How does a small protein grip a surface that is both oily and charged? This site on translation machinery-associated protein 22, from Schizosaccharomyces pombe, mixes aromatic and aliphatic side chains with acidic ones. A binder has to cover the former without stripping water from the latter and leaving them unpaired.

The target sequence: MASQTIPKLKSVLYCDVCTLPVEYCEFEGTLKKCKEWLKSSHPDVYDKLYGEQDLSKDLENTLNVSGTKDSNAEEQPAKLTKEEKRVEREEAKRMASKVLIKTIERTKRKRVTTVQGLDAFGIETKKAAKMLANKFATGASVTKTADKKDEIVVQGDLNYDIFDFILEKFKEVPEDNIKIVEDTKSKKKQ

The starting design, an 82-residue minibinder that meets the target with two helices: NFEEFLKEMIQILRDAKIVIMRMYRMYLDDMEEAKKEMGGGKKKKKKMKKMKMIRRRYRRKLKRFLKKLLKRMLETLMDYLQ

Here is the predicted structure of the unmutated complex.
């Protein structure tokens, strides 16, 4: 029964971990292992599917370390490539950015919800805070974190409500870039 | 050539069935976990909001997959019509 071996699509690579075309691995619970297998087995396909995401992570680390100290970076070739590289780098940084929504208990029964990272997507933090305050009829203000990043503090336990609001109001923020952070250690995330 | 096209389309749909079935299982698991978080009446509203978020997440996930599926089917059809 040679025709009964698992038939595969023409010119499509199948993942050995999830048994599906590699472009479908993102929908599987085994995505981490699928990516590791693909990177070791077919690095060219890995770069095509995930290279932008992982490249942006490596690029951010390199820029943070070398951008202030190393003046030799100007030896880059071609001016047109320089402009394309800058645009590509900004898009990669935007895709690697995360919006973090946290619920924090300040006192007994008093909770606030913080929203961090909207500015990485071109959203004016002060304007977003006003929108949140109006939408949820509650107090909202902008503060600075210890890292000197802008953070919106919204009164109330509104993490899921704010998640939905961001997706409806700020279309430039992809859902995969929004993360709700829970403070309890008893929650398994993976 | 037509027979090969039909076999390709069947395989596309077979793979799609597996993706959707696994996605549904993951959805059910997430929903069941969200239901377990409810103990008291005061957290019922938060539980319902989490369940709503889970439904929207999987609806969007399914939409993204269906877009990829339709693109593949169209590409396969266009190759056959060449």
């Amino acid at each position: 029964m040679a025709s009964q071996t698992i038939p595969k699509l023409k010119s499509v690579l199948y993942c050995d971990v999830c048994t599906l075309p590699v472009e479908y691995c993102e929908f599987e619970g085994t995505l981490k292992k699928c990516k590791e297998w693909l990177k070791s087995s077919h690095p060219d396909v890995y770069d095509k599917l995930y290279g932008e995401q992982d490249l942006s992570k490596d690029l951010e680390n390199t820029l943070n370390v070398s951008g202030t100290k190393d003046s030799n970076a100007e030896e880059q070739p071609a001016k047109l490539t320089k402009e394309e590289k800058r645009v590509e780098r900004e898009e990669a940084k935007r895709m690697a950015s995360k919006v973090l929504i946290k619920t924090i208990e300040r006192t007994k029964r008093k909770r606030v919800t913080t929203v961090q990272g909207l500015d990485a997507f071109g959203i004016e933090t002060k304007k977003a805070a006003k929108m949140l305050a109006n939408k949820f009829a509650t107090g909202a203000s902008v503060t600075k974190t210890a890292d000197k990043k802008d953070e919106i503090v919204v009164q109330g336990d509104l993490n899921y409500d704010i998640f939905d609001f961001i997706l409806e109001k700020f279309k430039e923020v992809p859902e995969d870039n929004i993360k709700i952070v829970e403070d309890t250690k008893s929650k398994k995330k993976q | 050539n037509f027979e090969e096209f039909l076999k390709e389309m069947i395989q596309i749909l077979r793979d799609a069935k597996i993706v959707i079935m696994r996605m549904y299982r993951m959805y059910l698991d997430d929903m069941e976990e969200a239901k377990k978080e409810m103990g008291g009446g005061k957290k019922k509203k938060k539980k319902m909001k989490k369940m709503k978020m889970i439904r929207r997440r999987y609806r969007r996930k399914l939409k993204r997959f269906l877009k990829k599926l339709l693109k593949r089917m169209l590409e396969t059809l266009m190759d056959y019509l060449q």

Every structure and binding change here is a computational prediction, and none has been measured. Each design is built from, and compared with, the best so far, which I call the reference.

The first design makes the replacements Glu8Asn, Arg57Lys and Gln82Asn. With these, the predicted complex holds about as well as before. On the first helix, binder residue 8 moves from the target's Lys10 to Leu9. On the second, residue 57 gives up a marginal contact with target Glu175, while residue 82 stays clear of the interface. The starting design remains the reference.

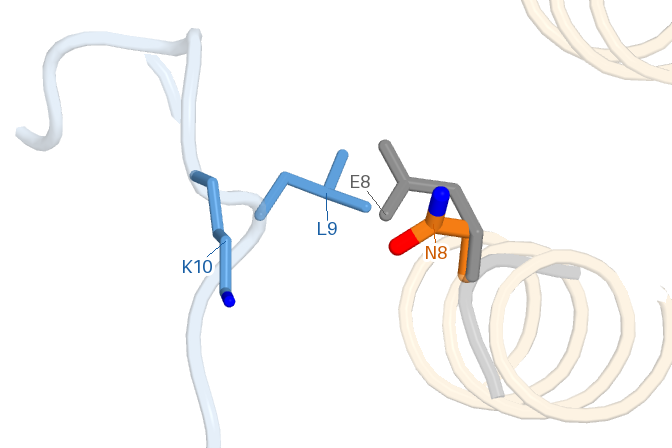
Glu8Asn beside target Leu9 and Lys10, with the old side chain gray, the new one orange and target residues blue. These views use one predicted model apiece and draw its polar contacts as dashes; a bond that most other predictions lack is treated as absent in the text.

Next come Met51Phe and Arg64Lys, both on the second helix. I'd call them neutral for predicted binding, and neither is kept. Lys64 lies against target Phe27, as the arginine does, and adds a salt bridge to target Glu26 without apparent benefit. Residue 51 has no lasting contact in either form.

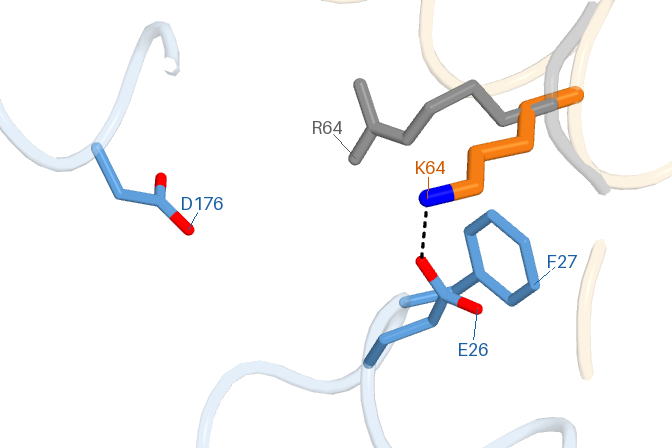
Arg64Lys with target Glu26, Phe27 and Asp176.

The third design combines Glu8Asn, Lys49Gln and Met53Phe. By the model's reckoning, it is a stronger binder, and it becomes the reference. On the second helix, Phe53 keeps methionine's contacts with target Tyr160 and Phe163 and also reaches Ile180. Gln49 stays against target Tyr160 but loses the salt bridge to Asp161, and Asn8 again moves to target Leu9. A broad, rigid ring plausibly fills the hydrophobic patch better than a flexible methionine, though this design cannot separate the three replacements.

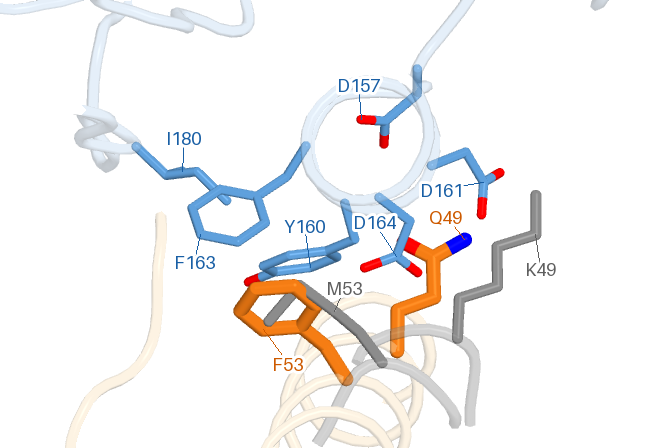
Met53Phe and Lys49Gln with target Tyr160, Asp161, Phe163 and Ile180.

With Gly39Arg, Gly40Asp and Arg64Trp, the modelled complex stays about as strong, so the reference stands. Trp64 still covers target Phe27 and trades the salt bridge with Glu26 for a hydrogen bond. In the binder's connecting loop, Arg39 comes up against the like charge of target Lys185, and Asp40 finds no partner.

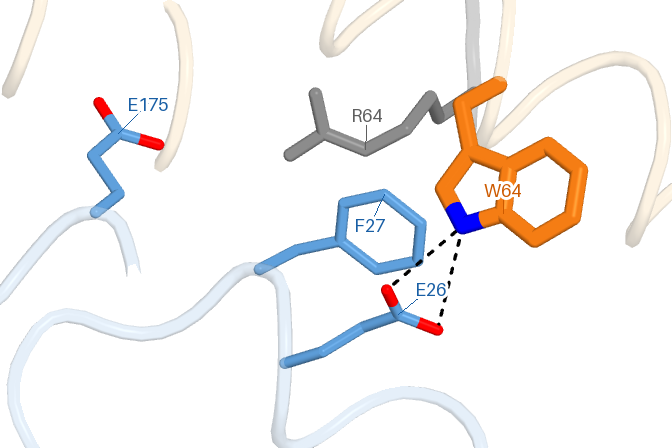
Arg64Trp with target Glu26, Phe27 and Glu175.

The fifth design carries Met26Arg, Met38Leu and Phe53Met. I'd call it a loser for predicted binding, and it is dropped. Returning to methionine at binder position 53 gives up target Ile180, and the binder shifts, its Arg56 and Arg60 losing salt bridges to target Asp164. Arg26 gains a salt bridge to target Glu28, while Leu38 only grazes Glu182. The missing ring is a reasonable suspect, but not a proven one.

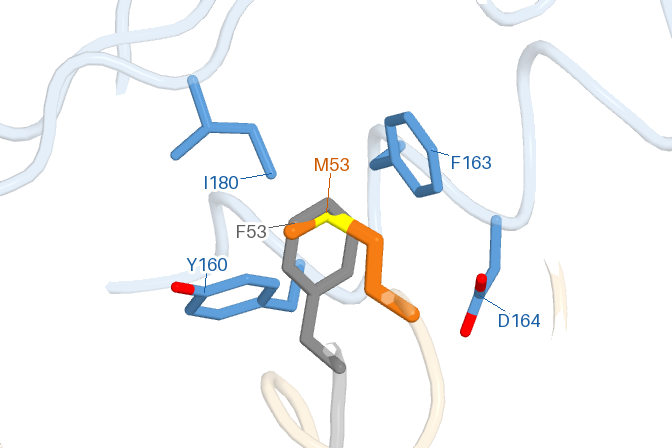
Phe53Met with target Tyr160, Phe163, Asp164 and Ile180.

Gln11Ile, Val19Asn and Arg57His follow. The model rates this variant about as good a binder as the reference, which stays. On the first helix, Ile11 adds target Pro7 to its contacts with Lys8 and Leu9, whereas polar Asn19 loses valine's close fit against target Leu20 and Tyr24. His57 meets target Glu175 with a hydrogen bond instead of a salt bridge. Gains and losses may cancel.

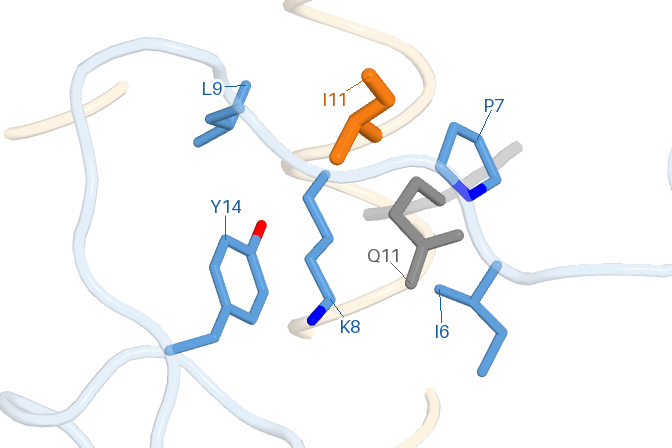
Gln11Ile with target Pro7, Lys8 and Leu9.

The seventh design pairs Phe53Tyr with Arg64Asp. Owing to the pair, the predicted complex strengthens slightly, and both are carried forward. Tyr53 keeps a ring against target Tyr160, Phe163 and Ile180. Asp64 still touches target Phe27, but loses the Glu26 salt bridge and sits near negatively charged Asp176, which looks unfavorable. The binder also shifts, rearranging salt bridges along its second helix. The contacts do not clearly explain the gain.

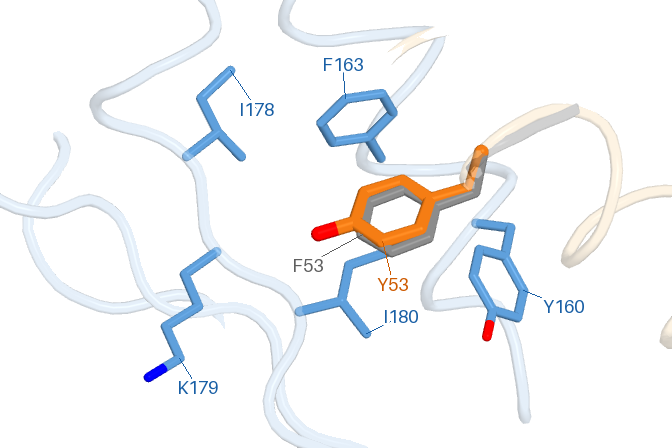
Phe53Tyr with target Tyr160, Phe163 and Ile180, the old binder laid onto the new pose.

Now take Glu37Gln, Tyr53Phe and Asp64Lys. I'd call the set neutral for modelled binding, leaving the reference unchanged. Lys64 restores the salt bridge to target Glu26, Phe53 covers the same hydrophobic patch while also touching target Asp164, and residue 37 stays off the interface. Better-looking charge pairing brings no net advantage here.

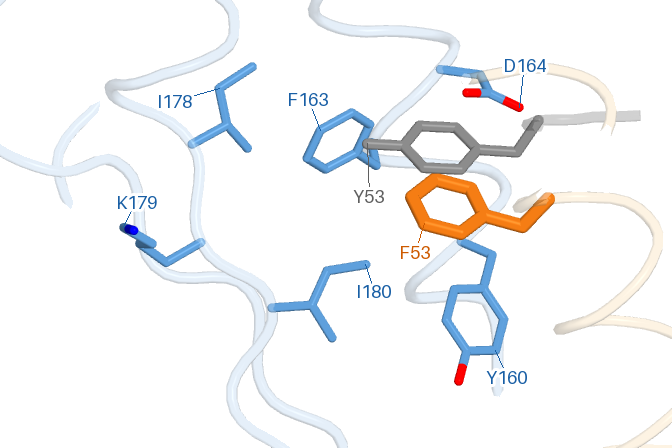
Tyr53Phe with target Tyr160, Phe163, Asp164 and Ile180.

The ninth design makes Gln11Trp and Asp64Asn. By the model's reckoning, it binds slightly more weakly than the reference and is set aside. Gln11 lies along target Pro7, Lys8 and Leu9 and hydrogen-bonds to the Pro7 backbone. Tryptophan loses all of that and merely brushes target Tyr14. Asn64 turns a likely repulsion from target Asp176 into a hydrogen bond, so I suspect the bulky indole, especially as the smaller isoleucine holds its place along this loop.

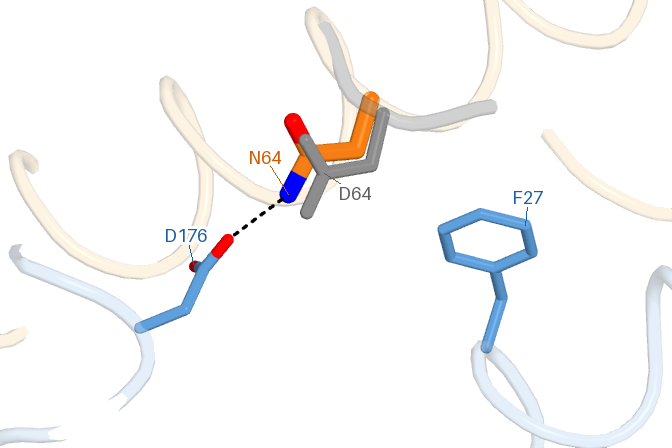
Asp64Asn with target Phe27 and Asp176.

After Ile18Thr, Tyr53Phe and Asp64Lys, the computed complex holds much as before, and nothing is adopted. Threonine, branched like isoleucine, still rests on target Leu20. Phe53 preserves the ring's hydrophobic contacts, and Lys64 again pairs with target Glu26. Elsewhere, some salt bridges form as others break.

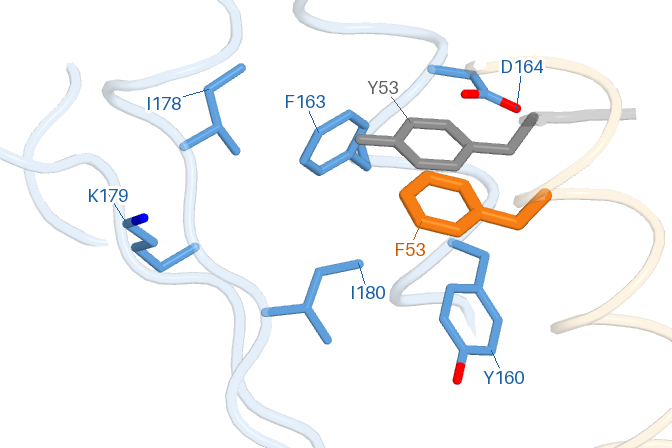
Tyr53Phe beside target Tyr160, Phe163 and Ile180.

The eleventh design brings Met48Lys, Tyr53Leu and Lys61Met, all on the second helix. I'd call this a loser for predicted binding, so the reference stays. Leu53 touches target Tyr160 and Phe163 but falls short of Ile180. Residue 48 has no lasting target contact either way, and Met61 sits more fully against target Phe27. Together with the earlier return to methionine, this suggests that being hydrophobic is not enough at position 53.

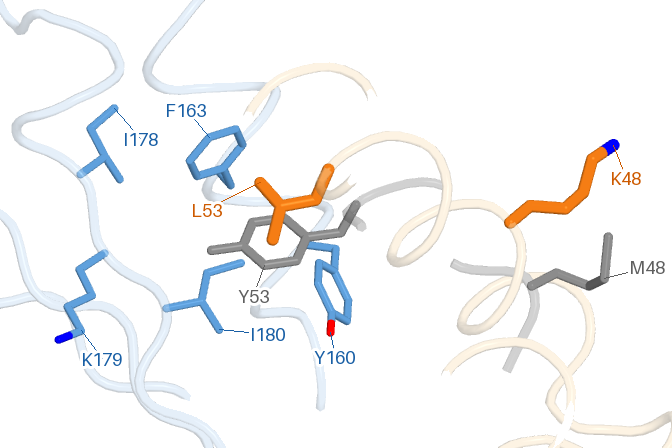
Tyr53Leu and Met48Lys with target Tyr160, Phe163 and Ile180.

Next are Asp15Leu, Met26His and Lys61Ala. The model makes this variant a far weaker binder than the reference, and it is discarded. On the first helix, Asp15 hydrogen-bonds to target Tyr14 and nestles against Tyr14 and Pro21. Leucine's side chain cannot make that bond, and lies among target Pro7, Pro21 and Tyr24. Nearby, binder Ile18 loses target Leu20, and binder Val19 loses target Tyr24. The other replacements look milder: His26 hydrogen-bonds to target Glu28, and residue 61 only skims Phe27 in either form. My inference is that Asp15 holds this helix in register.

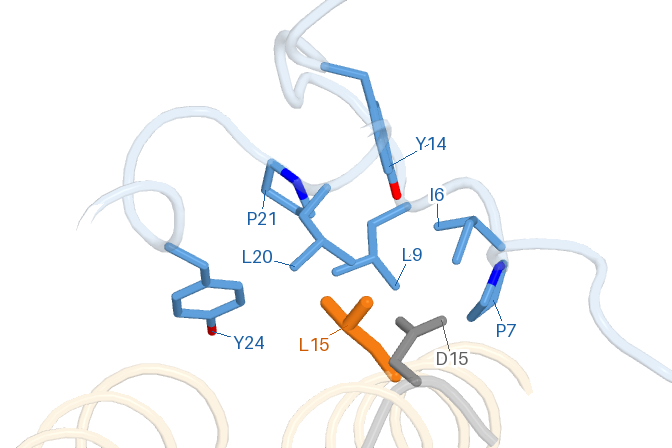
Asp15Leu with target Pro7, Tyr14, Pro21 and Tyr24.

The thirteenth design combines Lys36Arg, Glu37Gln and Asp64Lys. Owing to these, the predicted complex strengthens slightly, giving a new reference. Residues 36 and 37 make no lasting target contact. Lys64 stays on target Phe27, removes the negative charge beside Asp176 and pairs with Glu26. That is an appealing explanation, but the same replacement appears in two neutral designs alongside Tyr53Phe, so any benefit seems small or dependent on context.

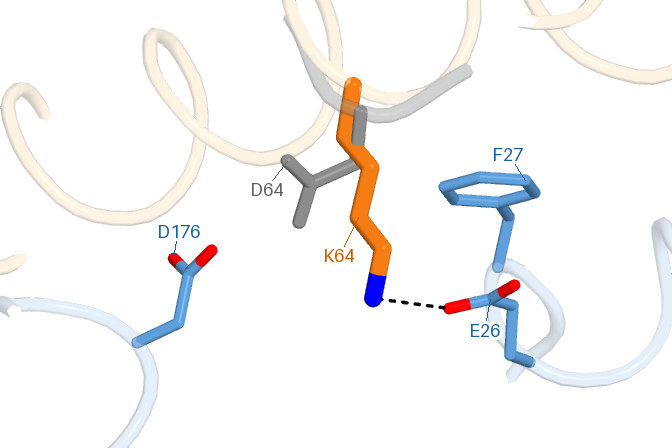
Asp64Lys with target Glu26, Phe27 and Asp176.

Met38Phe, Lys52Ala and Tyr53Phe come next. I'd call them neutral for expected binding, and they are not kept. Ala52 loses the salt bridge to target Asp164, Phe38 only grazes target Tyr160 and Glu182, and Phe53 still spans the hydrophobic patch. That salt bridge appears dispensable in this setting.

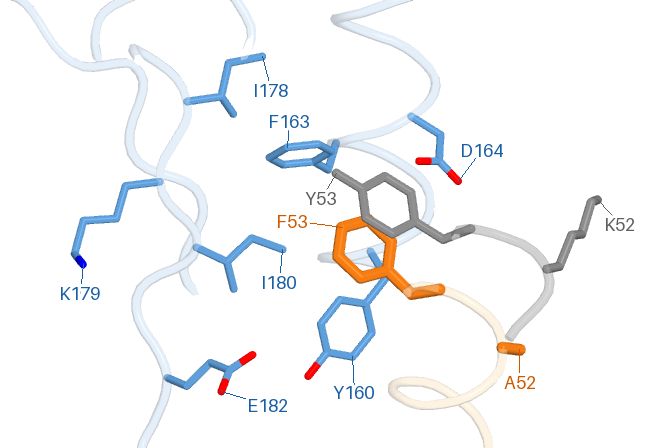
Tyr53Phe and Lys52Ala with target Tyr160, Phe163, Asp164 and Ile180.

The fifteenth design makes Leu6Met, Ile18Thr and Tyr53Phe. By the model's reckoning, it binds about as well as the reference, which stays. Residue 6 lies outside the interface, Thr18 retains target Leu20, and Phe53 retains target Tyr160, Phe163 and Ile180. The tyrosine hydroxyl seems to add little.

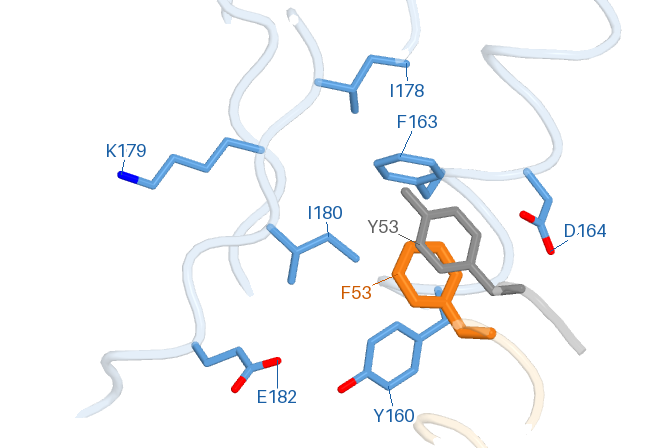
Tyr53Phe among target Tyr160, Phe163, Ile180 and Glu182.

The best design overall is the thirteenth, which differs from the start by Glu8Asn, Lys36Arg, Glu37Gln, Lys49Gln, Met53Tyr and Arg64Lys. It is predicted to bind far better than the starting design, with moderate confidence in the modelled interface.

Its sequence: NFEEFLKNMIQILRDAKIVIMRMYRMYLDDMEEAKRQMGGGKKKKKKMQKMKYIRRRYRRKLKKFLKKLLKRMLETLMDYLQ

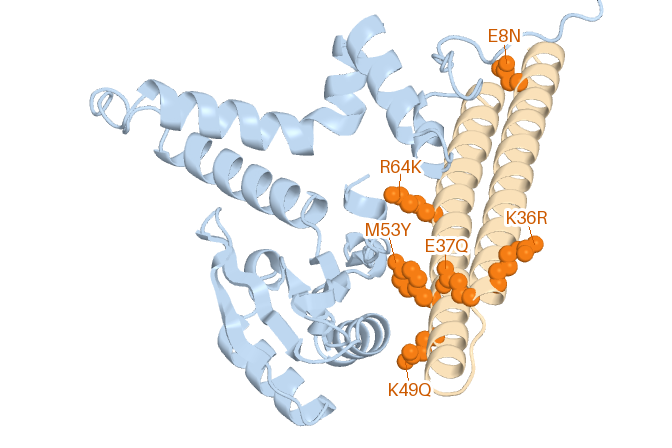
The final complex, with the target pale blue, the binder pale orange and side chains that differ from the start as orange spheres.

So what does this target want? The predictions favor an aromatic ring, tyrosine or phenylalanine, at binder position 53, spanning target Tyr160, Phe163 and Ile180. They also favor keeping binder Asp15 as a hydrogen-bond partner for target Tyr14. Both lessons are inferred from designs with several replacements.

Around these positions, the modelled interface uses binder Gln11 along the target's Lys8 and Leu9, branched residues at 18 and 19 against target Leu20, and binder Met23 and Phe65 against target Phe27. Binder Arg22, Arg60, Lys68 and Arg72 pair with the target's acidic side chains, although they, like Met23 and Phe65, are never varied. Position 64 tolerates many side chains, with lysine a sensible partner for target Glu26.

The predictions argue against methionine or leucine at 53, leucine at 15 and, more mildly, tryptophan at 11. They give little reason to expect that an extra salt bridge alone will tighten binding.